Side-chain variants of a minibinder against an acyl carrier protein

The site on this acyl carrier protein from Planctomycetota poses a mixed chemical problem. Its largely helical surface sets nonpolar side chains among aspartates and glutamates, whose charges are costly to remove from water. The binder is a 91-residue miniprotein. All structures and changes in binding described here come from computation, not measurement.

Target sequence: MEATRVSDENLEEGVIAIVSDQLNVPVEEITKESSFIDDLKADSLDLVELVMEFEDRFEVTIPDEDYEKIKTVGDAISYIKEKSGNA

Starting binder sequence: SIKALIKETKEAFREAIKIADKSPDRNIPFGNIKESDDKEMVVATTKAIRLFFRLVREMGISKEKKQAILDKAAGNLLEPLKIILKVLEAQ

Modelled complex:
């Protein structure tokens, strides 16, 4: 039985799938360097909802003051990796 | 509990409105709040929105009804916050 931790590959796939679904962007157009606002055209409400989906999917808590740290898909992946290791 | 979440959400919106009313960025579009350098306002607004979305999920409010509220709240930061607070106070 695996604890609450997810594998790196499953984590990246999960983040990209959430972003793709929420922003209506094909998964093949999303990279770790993709900026939510600049490249994927998310607004601030989209970002709040995305972060909440990340929290639910990966069972992590992201404090409100840390939302500014999550600017790219790669930022989101790195943040979730760091926090999910605490579970 | 849902009752506690409603109370917490209303308090978060009241606080966000208070902070936004004093902010030089109070007229930034609601969808652009993350572009603001006023971190106190961004944090307070983000918290309020997060609690509102959580409440929507907990109450089983439809995606259509959620979107209708957000569509009415489109505009400058302060007005959307007040509109959503009025919806919450009707609960």
């Amino acid at each position: 039985m695996e604890a609450t931790r997810v594998s790196d590959e499953n984590l990246e796939e999960g983040v990209i799938a959430i972003v793709s679904d929420q922003l209506n962007v094909p998964v093949e157009e999303i990279t770790k360097e993709s900026s939510f606002i600049d490249d994927l055209k998310a607004d601030s409400l989209d970002l709040v909802e995305l972060v909440m989906e990340f929290e639910d999917r990966f069972e992590v808590t992201i404090p409100d003051e840390d939302y500014e740290k999550i600017k790219t898909v790669g930022d989101a992946i790195s943040y979730i990796k760091e926090k999910s290791g605490n579970a | 509990s849902i009752k506690a979440l409603i109370k917490e959400t209303k308090e978060a919106f009241r606080e966000a409105i208070k902070i936004a009313d004093k902010s030089p960025d109070r007229n930034i579009p609601f969808g652009n709040i993350k572009e603001s350098d006023d971190k106190e306002m961004v944090v307070a607004t983000t918290k309020a929105i997060r609690l509102f979305f959580r409440l929507v999920r907990e109450m089983g409010i439809s995606k259509e009804k959620k979107q209708a509220i957000l569509d009415k709240a489109a505009g400058n930061l302060l007005e959307p916050l007040k509109i959503i607070l009025k919806v919450l106070e009707a609960q």

Mutations always refer to the binder. Each variant is made from, and compared with, the baseline, meaning the best design so far, and its mutations are carried forward only where stated.

The first variant, p.Phe53Arg, replaces a helix 2 ring that rests on target Val48, Glu49 and Met52. If it were made, binding would be expected to weaken. Arginine cannot be placed reliably in the model, so the loss of nonpolar packing is only a tentative explanation.

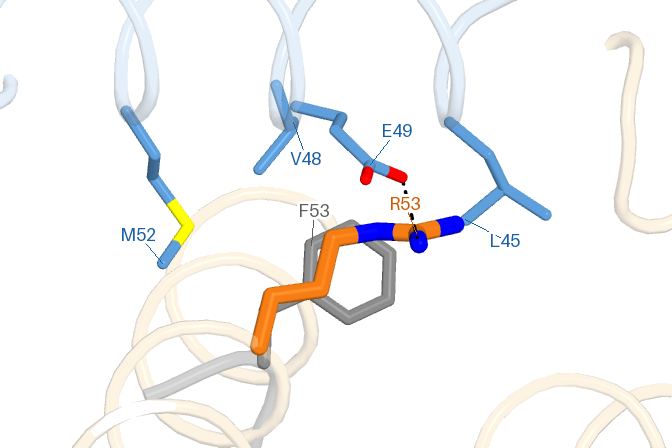
Binder p.Phe53Arg, with the old side chain in gray, the new one in orange and target Leu45, Val48, Glu49 and Met52 in blue. In every panel, a dashed line is a polar contact in that particular model; the text counts only contacts that most of the models share.

The mutation p.Lys34Phe changes a loop lysine that touches target Ser44 and Leu47 and hydrogen-bonds to that serine through its backbone. Predicted affinity improves greatly, and this variant becomes the baseline. Phenylalanine lacks the hydrogen bond here but keeps the packing and also reaches target Val48, Tyr67 and Glu68, probably burying surface that lysine covers poorly.

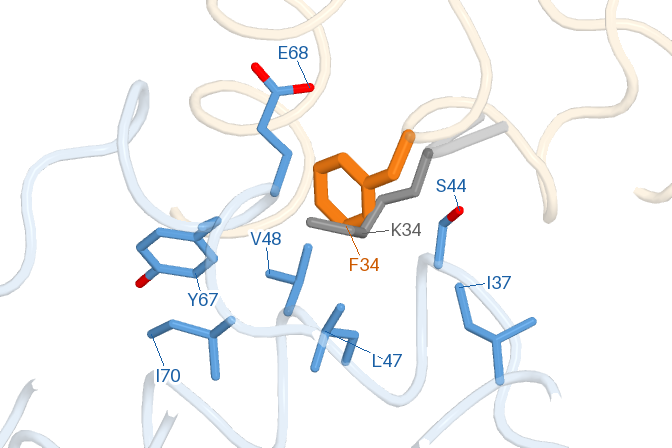
Binder p.Lys34Phe with target Ser44, Leu47, Val48, Tyr67 and Glu68.

Next, p.Ser36Arg, at a loop position without steady target contact, accompanies p.Thr46Arg, where the helix 2 threonine lies against target Asp64 and Tyr67. The computed outcome is a less stable complex. Binder Arg46 gains a salt bridge to target Asp64, but binder Phe34 and Val43 lose target Glu68 and Glu65, respectively. The arginine may displace its neighbors, although neither mutation is tested alone.

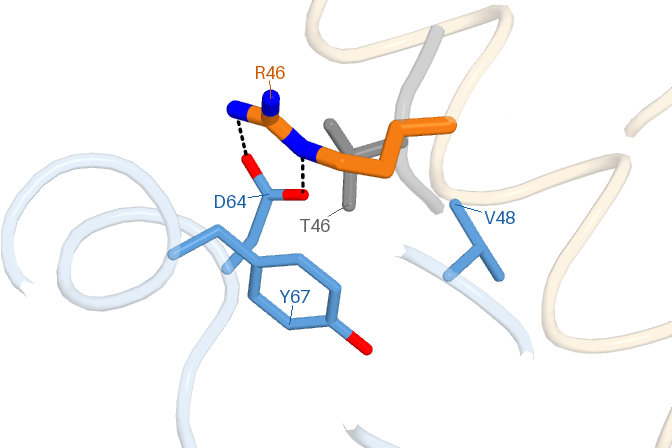
Binder p.Thr46Arg with target Val48, Asp64 and Tyr67.

The set p.Phe30Thr, p.Val42Arg and p.Lys47Asn alters a loop contact with target Leu45 and two helix 2 residues, one grazing target Glu68 and one touching target Asp64. Applied together, these yield a much looser predicted binder. Threonine still meets the leucine, but the other two positions disengage, and binder Lys39 loses its salt bridge to target Glu68. Several losses probably add up.

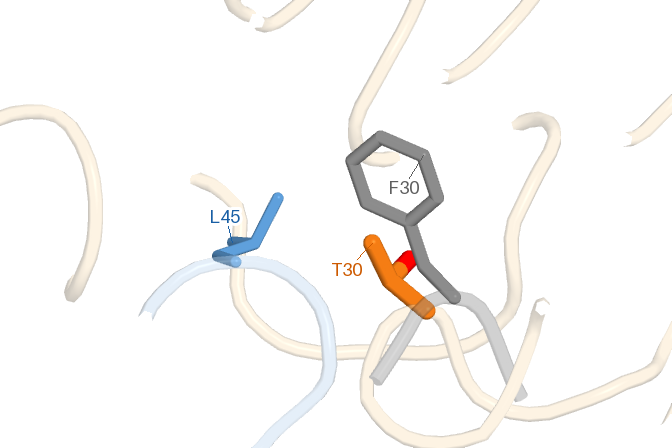
Binder p.Phe30Thr beside target Leu45.

The mutation p.Lys39Trp replaces the helix 2 lysine paired with target Glu68. With it installed, the binder is expected to prove inferior. Tryptophan lies against target Glu65 and Glu68, but this packing apparently does not repay the lost salt bridge.

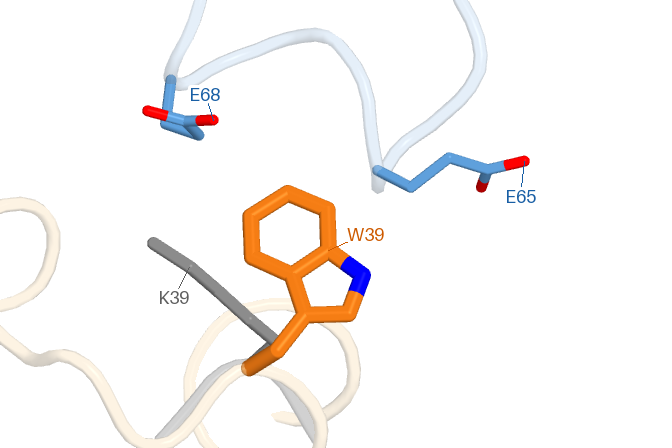
Binder p.Lys39Trp with target Glu65 and Glu68.

Another variant combines p.Asn32Leu, p.Phe53Trp and p.Arg57His. The asparagine brushes target Ser44, the phenylalanine covers target Leu45, Val48, Glu49 and Met52, and the arginine pairs with target Asp56. If these mutations were made, predicted binding would stay about the same. Tryptophan keeps the packing and hydrogen-bonds to the target Leu45 backbone, the new leucine's backbone bonds to target Ser44, and histidine makes no lasting contact. Gains and losses may cancel.

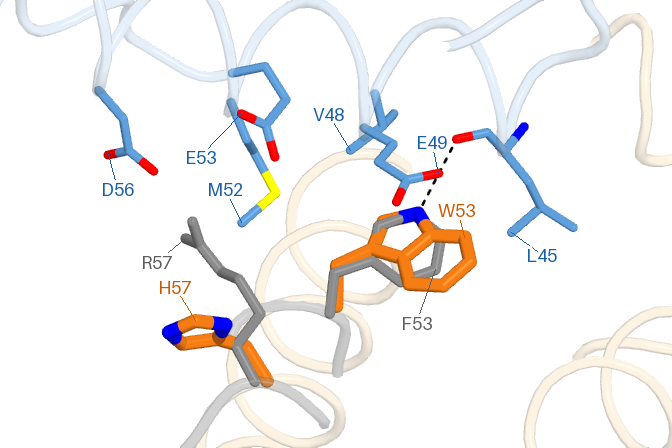
Binder p.Phe53Trp and p.Arg57His with target Leu45, Val48, Met52 and Asp56.

The mutation p.Thr46Glu changes only the threonine against target Asp64 and Tyr67. Computed affinity worsens sharply. Glutamate keeps both contacts but brings its negative charge close to the aspartate, making repulsion the likely cause.

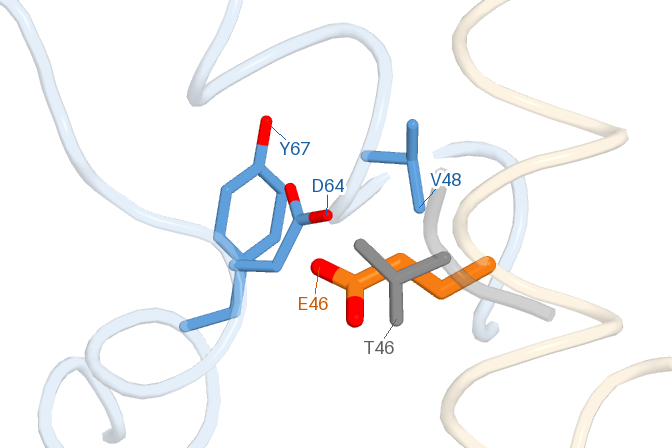
Binder p.Thr46Glu with target Val48, Asp64 and Tyr67.

The pair p.Phe30Ala and p.Phe34Val replaces two loop rings, one on target Leu45 and the other spanning target Ser44, Leu47, Val48, Tyr67 and Glu68. The modelled outcome is a greatly destabilized complex. Alanine only skims target Ser44, and valine reaches just target Ser44 and Leu47. Both seem too short to cover the surface, though their effects cannot be separated.

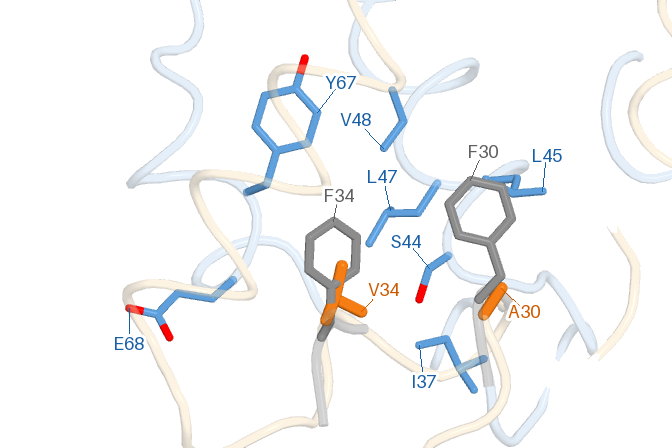
Binder p.Phe30Ala and p.Phe34Val with target Ser44, Leu45, Leu47, Val48 and Tyr67.

The mutations p.Ile33Phe and p.Asn76Pro change two loop residues, the first bonded through its backbone to target Ser44 and the second without steady target contact. Together they yield a tighter predicted binder, and both enter the baseline. Binder Phe33 keeps the hydrogen bond and adds packing against the serine, while proline remains out of contact. Either the added packing or a stiffer loop could be responsible.

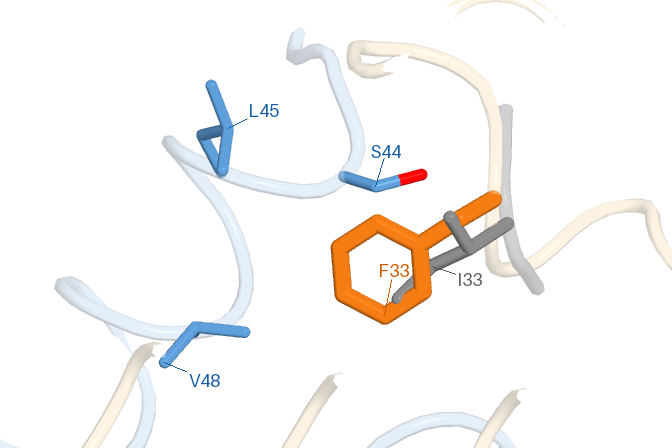
Binder p.Ile33Phe with target Ser44, Leu45 and Val48.

In helix 2, p.Lys39Asn, p.Val43Lys and p.Arg50Phe come together. The lysine pairs with target Glu68, the valine touches target Asp64 and Glu65, and the arginine bridges to target Asp64 while lying on target Met52 and Tyr67. With all three installed, the binder is predicted to be inferior. Phenylalanine finds target Val48, Met52 and Glu55, but the other two positions largely withdraw. Losing both salt bridges plausibly outweighs the new packing.

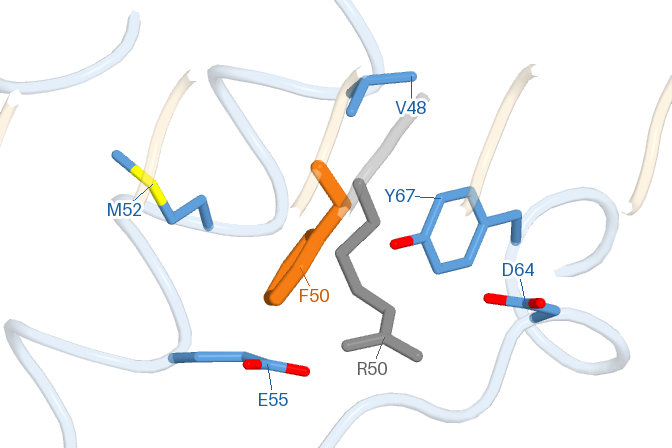
Binder p.Arg50Phe with target Val48, Met52, Glu55, Asp64 and Tyr67.

The pair p.Lys47Arg and p.Ile49Met alters one helix 2 contact with target Asp64 and another with target Leu45 and Val48. If both were made, binding would be expected to change little. Arginine keeps the aspartate contact and methionine keeps only the leucine, suggesting some tolerance for similar chemistry.

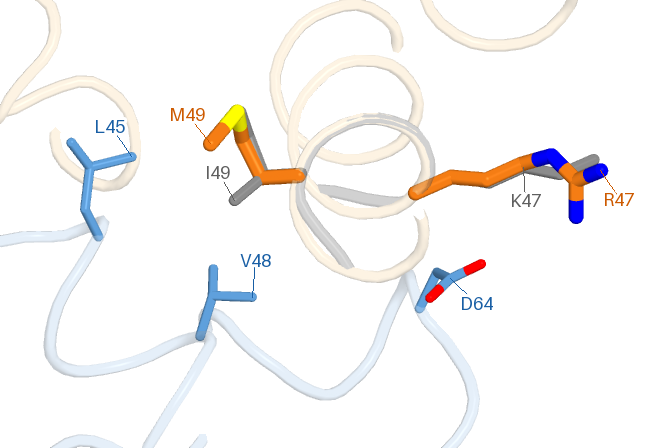
Binder p.Lys47Arg and p.Ile49Met with target Leu45, Val48 and Asp64.

The mutations p.Phe34Pro and p.Arg57Lys replace the loop ring over target Leu47 and Val48 and the partner of target Asp56. Predicted affinity falls steeply. Lysine pairs with target Glu53 and Asp56, but proline touches only target Ser44, to which binder positions 31, 33 and 34 each lose a backbone hydrogen bond. Proline, which lacks an amide hydrogen, probably distorts the loop as well as covering less surface.

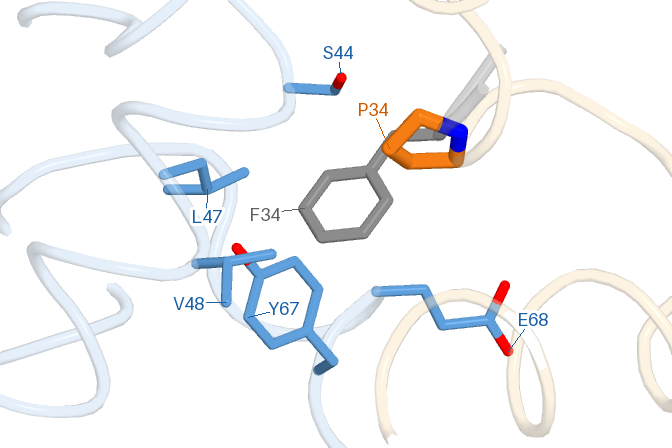
Binder p.Phe34Pro with target Ser44, Leu47, Val48, Tyr67 and Glu68.

Next, p.Thr46Phe, at the contact with target Asp64 and Tyr67, joins p.Leu51Asn and p.Lys65Glu, at helical positions lacking steady target contact. The computed outcome is a complex of about equal stability. The ring adds target Val48 and Val51, while binder Ile49 loses target Leu45 and binder Phe34 loses target Glu68. Bulk seems acceptable here, with packing perhaps merely redistributed.

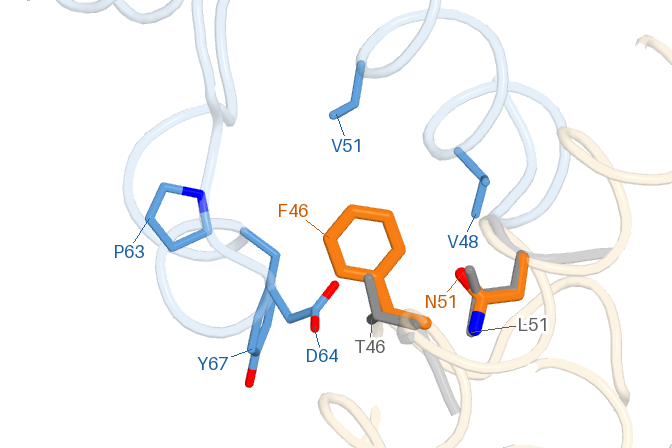
Binder p.Thr46Phe and p.Leu51Asn with target Val48, Val51, Asp64 and Tyr67.

The pair p.Ile49Val and p.Phe53Val changes helix 2 residues that together cover target Leu45, Val48, Glu49 and Met52. Applied to the baseline, it yields a looser predicted binder. Binder Val49 keeps its contacts, but binder Val53 misses target Val48, and binder Arg50 leaves target Tyr67. Thinner nonpolar packing is the likely cost.

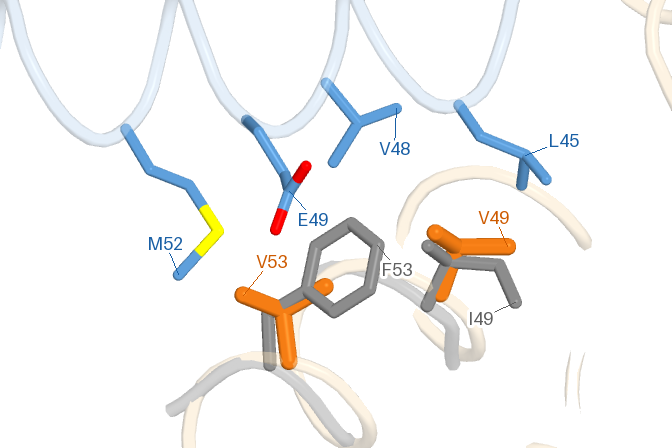
Binder p.Ile49Val and p.Phe53Val with target Leu45, Val48, Glu49 and Met52.

The mutation p.Phe34Arg exchanges the ring that contacts target Ser44, Leu47, Val48, Tyr67 and Glu68. With it installed, an inferior binder is expected. Arginine retains only the first two contacts and forms no salt bridge, suggesting that this spot suits a ring better than a positive charge, despite the nearby acid.

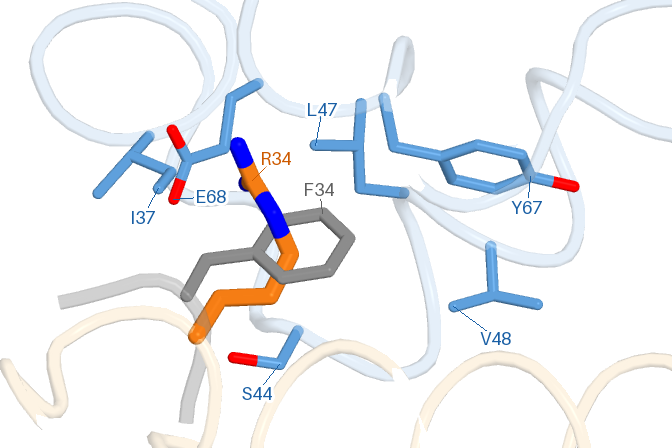
Binder p.Phe34Arg with target Ser44, Leu47, Val48, Tyr67 and Glu68.

The mutations p.Phe33Met and p.Lys39Glu alter the contact with target Ser44 and the salt bridge to target Glu68, respectively. Modelled affinity worsens. Methionine preserves the serine contacts, whereas the new glutamate sits near target Glu68, so charge reversal is the likelier cause.

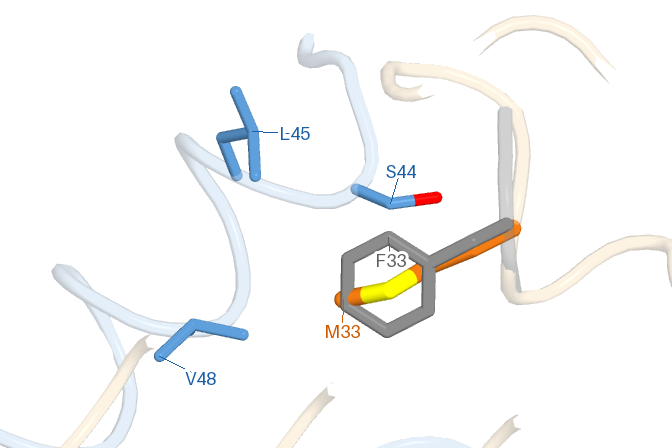
Binder p.Phe33Met with target Ser44, Leu45 and Val48.

Another variant combines p.Phe34Tyr, at the ring spanning target Ser44, Leu47, Val48, Tyr67 and Glu68, with p.Ile6Leu and p.Pro80Gly, at positions in helices 1 and 4 without steady target contact. Together they yield a tighter predicted binder, and all three enter the baseline. Tyrosine keeps the backbone bond to the serine and all the packing except that on target Tyr67. The contacts do not explain the gain, and no single mutation can be credited.

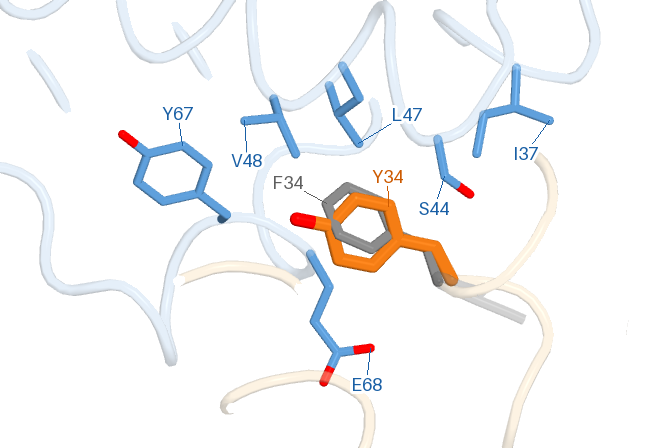
Binder p.Phe34Tyr with target Ser44, Leu47, Val48, Tyr67 and Glu68.

The pair p.Phe33Leu and p.Tyr34Lys replaces adjacent rings on target Ser44, the second also touching target Leu47, Val48 and Glu68. If both were made, predicted binding would be severely compromised. The backbone bonds to the serine survive, but leucine contributes no packing and lysine lies only against target Ile37 and Leu47. Lost aromatic coverage again seems the likely reason.

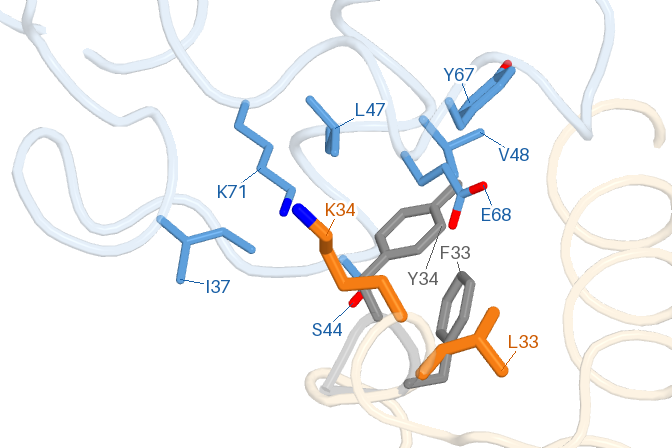
Binder p.Phe33Leu and p.Tyr34Lys with target Ile37, Ser44, Leu47, Val48 and Glu68.

The best design overall carries p.Ile6Leu, p.Ile33Phe, p.Lys34Tyr, p.Asn76Pro and p.Pro80Gly relative to the start. It is predicted to bind far better than the starting binder, and its interface is modelled with confidence.

Final binder sequence: SIKALLKETKEAFREAIKIADKSPDRNIPFGNFYESDDKEMVVATTKAIRLFFRLVREMGISKEKKQAILDKAAGPLLEGLKIILKVLEAQ

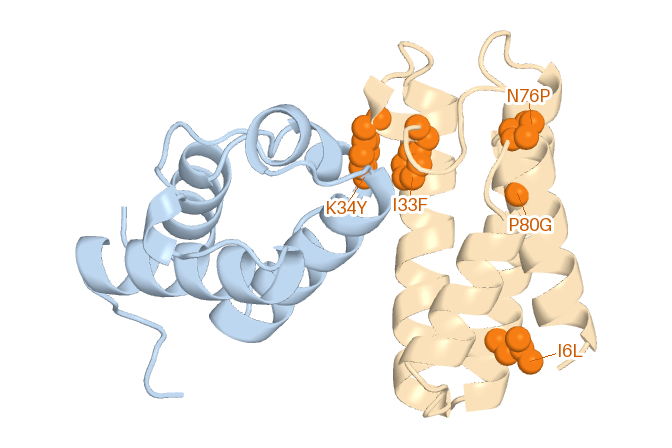
The final complex, with the target in pale blue, the binder in pale orange and side chains that differ from the start as orange spheres.

The predictions favor a binder that covers this target's nonpolar patch with aromatic rings. The clearest preference is for phenylalanine or tyrosine at binder position 34, over target Leu47 and Val48. In the same loop, binder Phe30 covers target Leu45, and the backbones of binder Gly31, Phe33 and Tyr34 hold target Ser44. Binder helix 2 extends the cover with a nonpolar residue at 49 and a large aromatic at 53, which reaches target Met52.

Around this patch, the favored design pairs binder Lys39 with target Glu68, binder Arg50 with target Asp64, binder Arg57 with target Glu53 and Asp56, and binder Lys66 with target Glu49, although only the first pairing is tested by a single mutation. Positive charge is not rewarded everywhere, and binder position 46 fares best with an uncharged side chain. The predictions argue against binders with acids at 39 or 46, with lysine, arginine, valine or proline at 34, or with arginine or a small side chain at 53.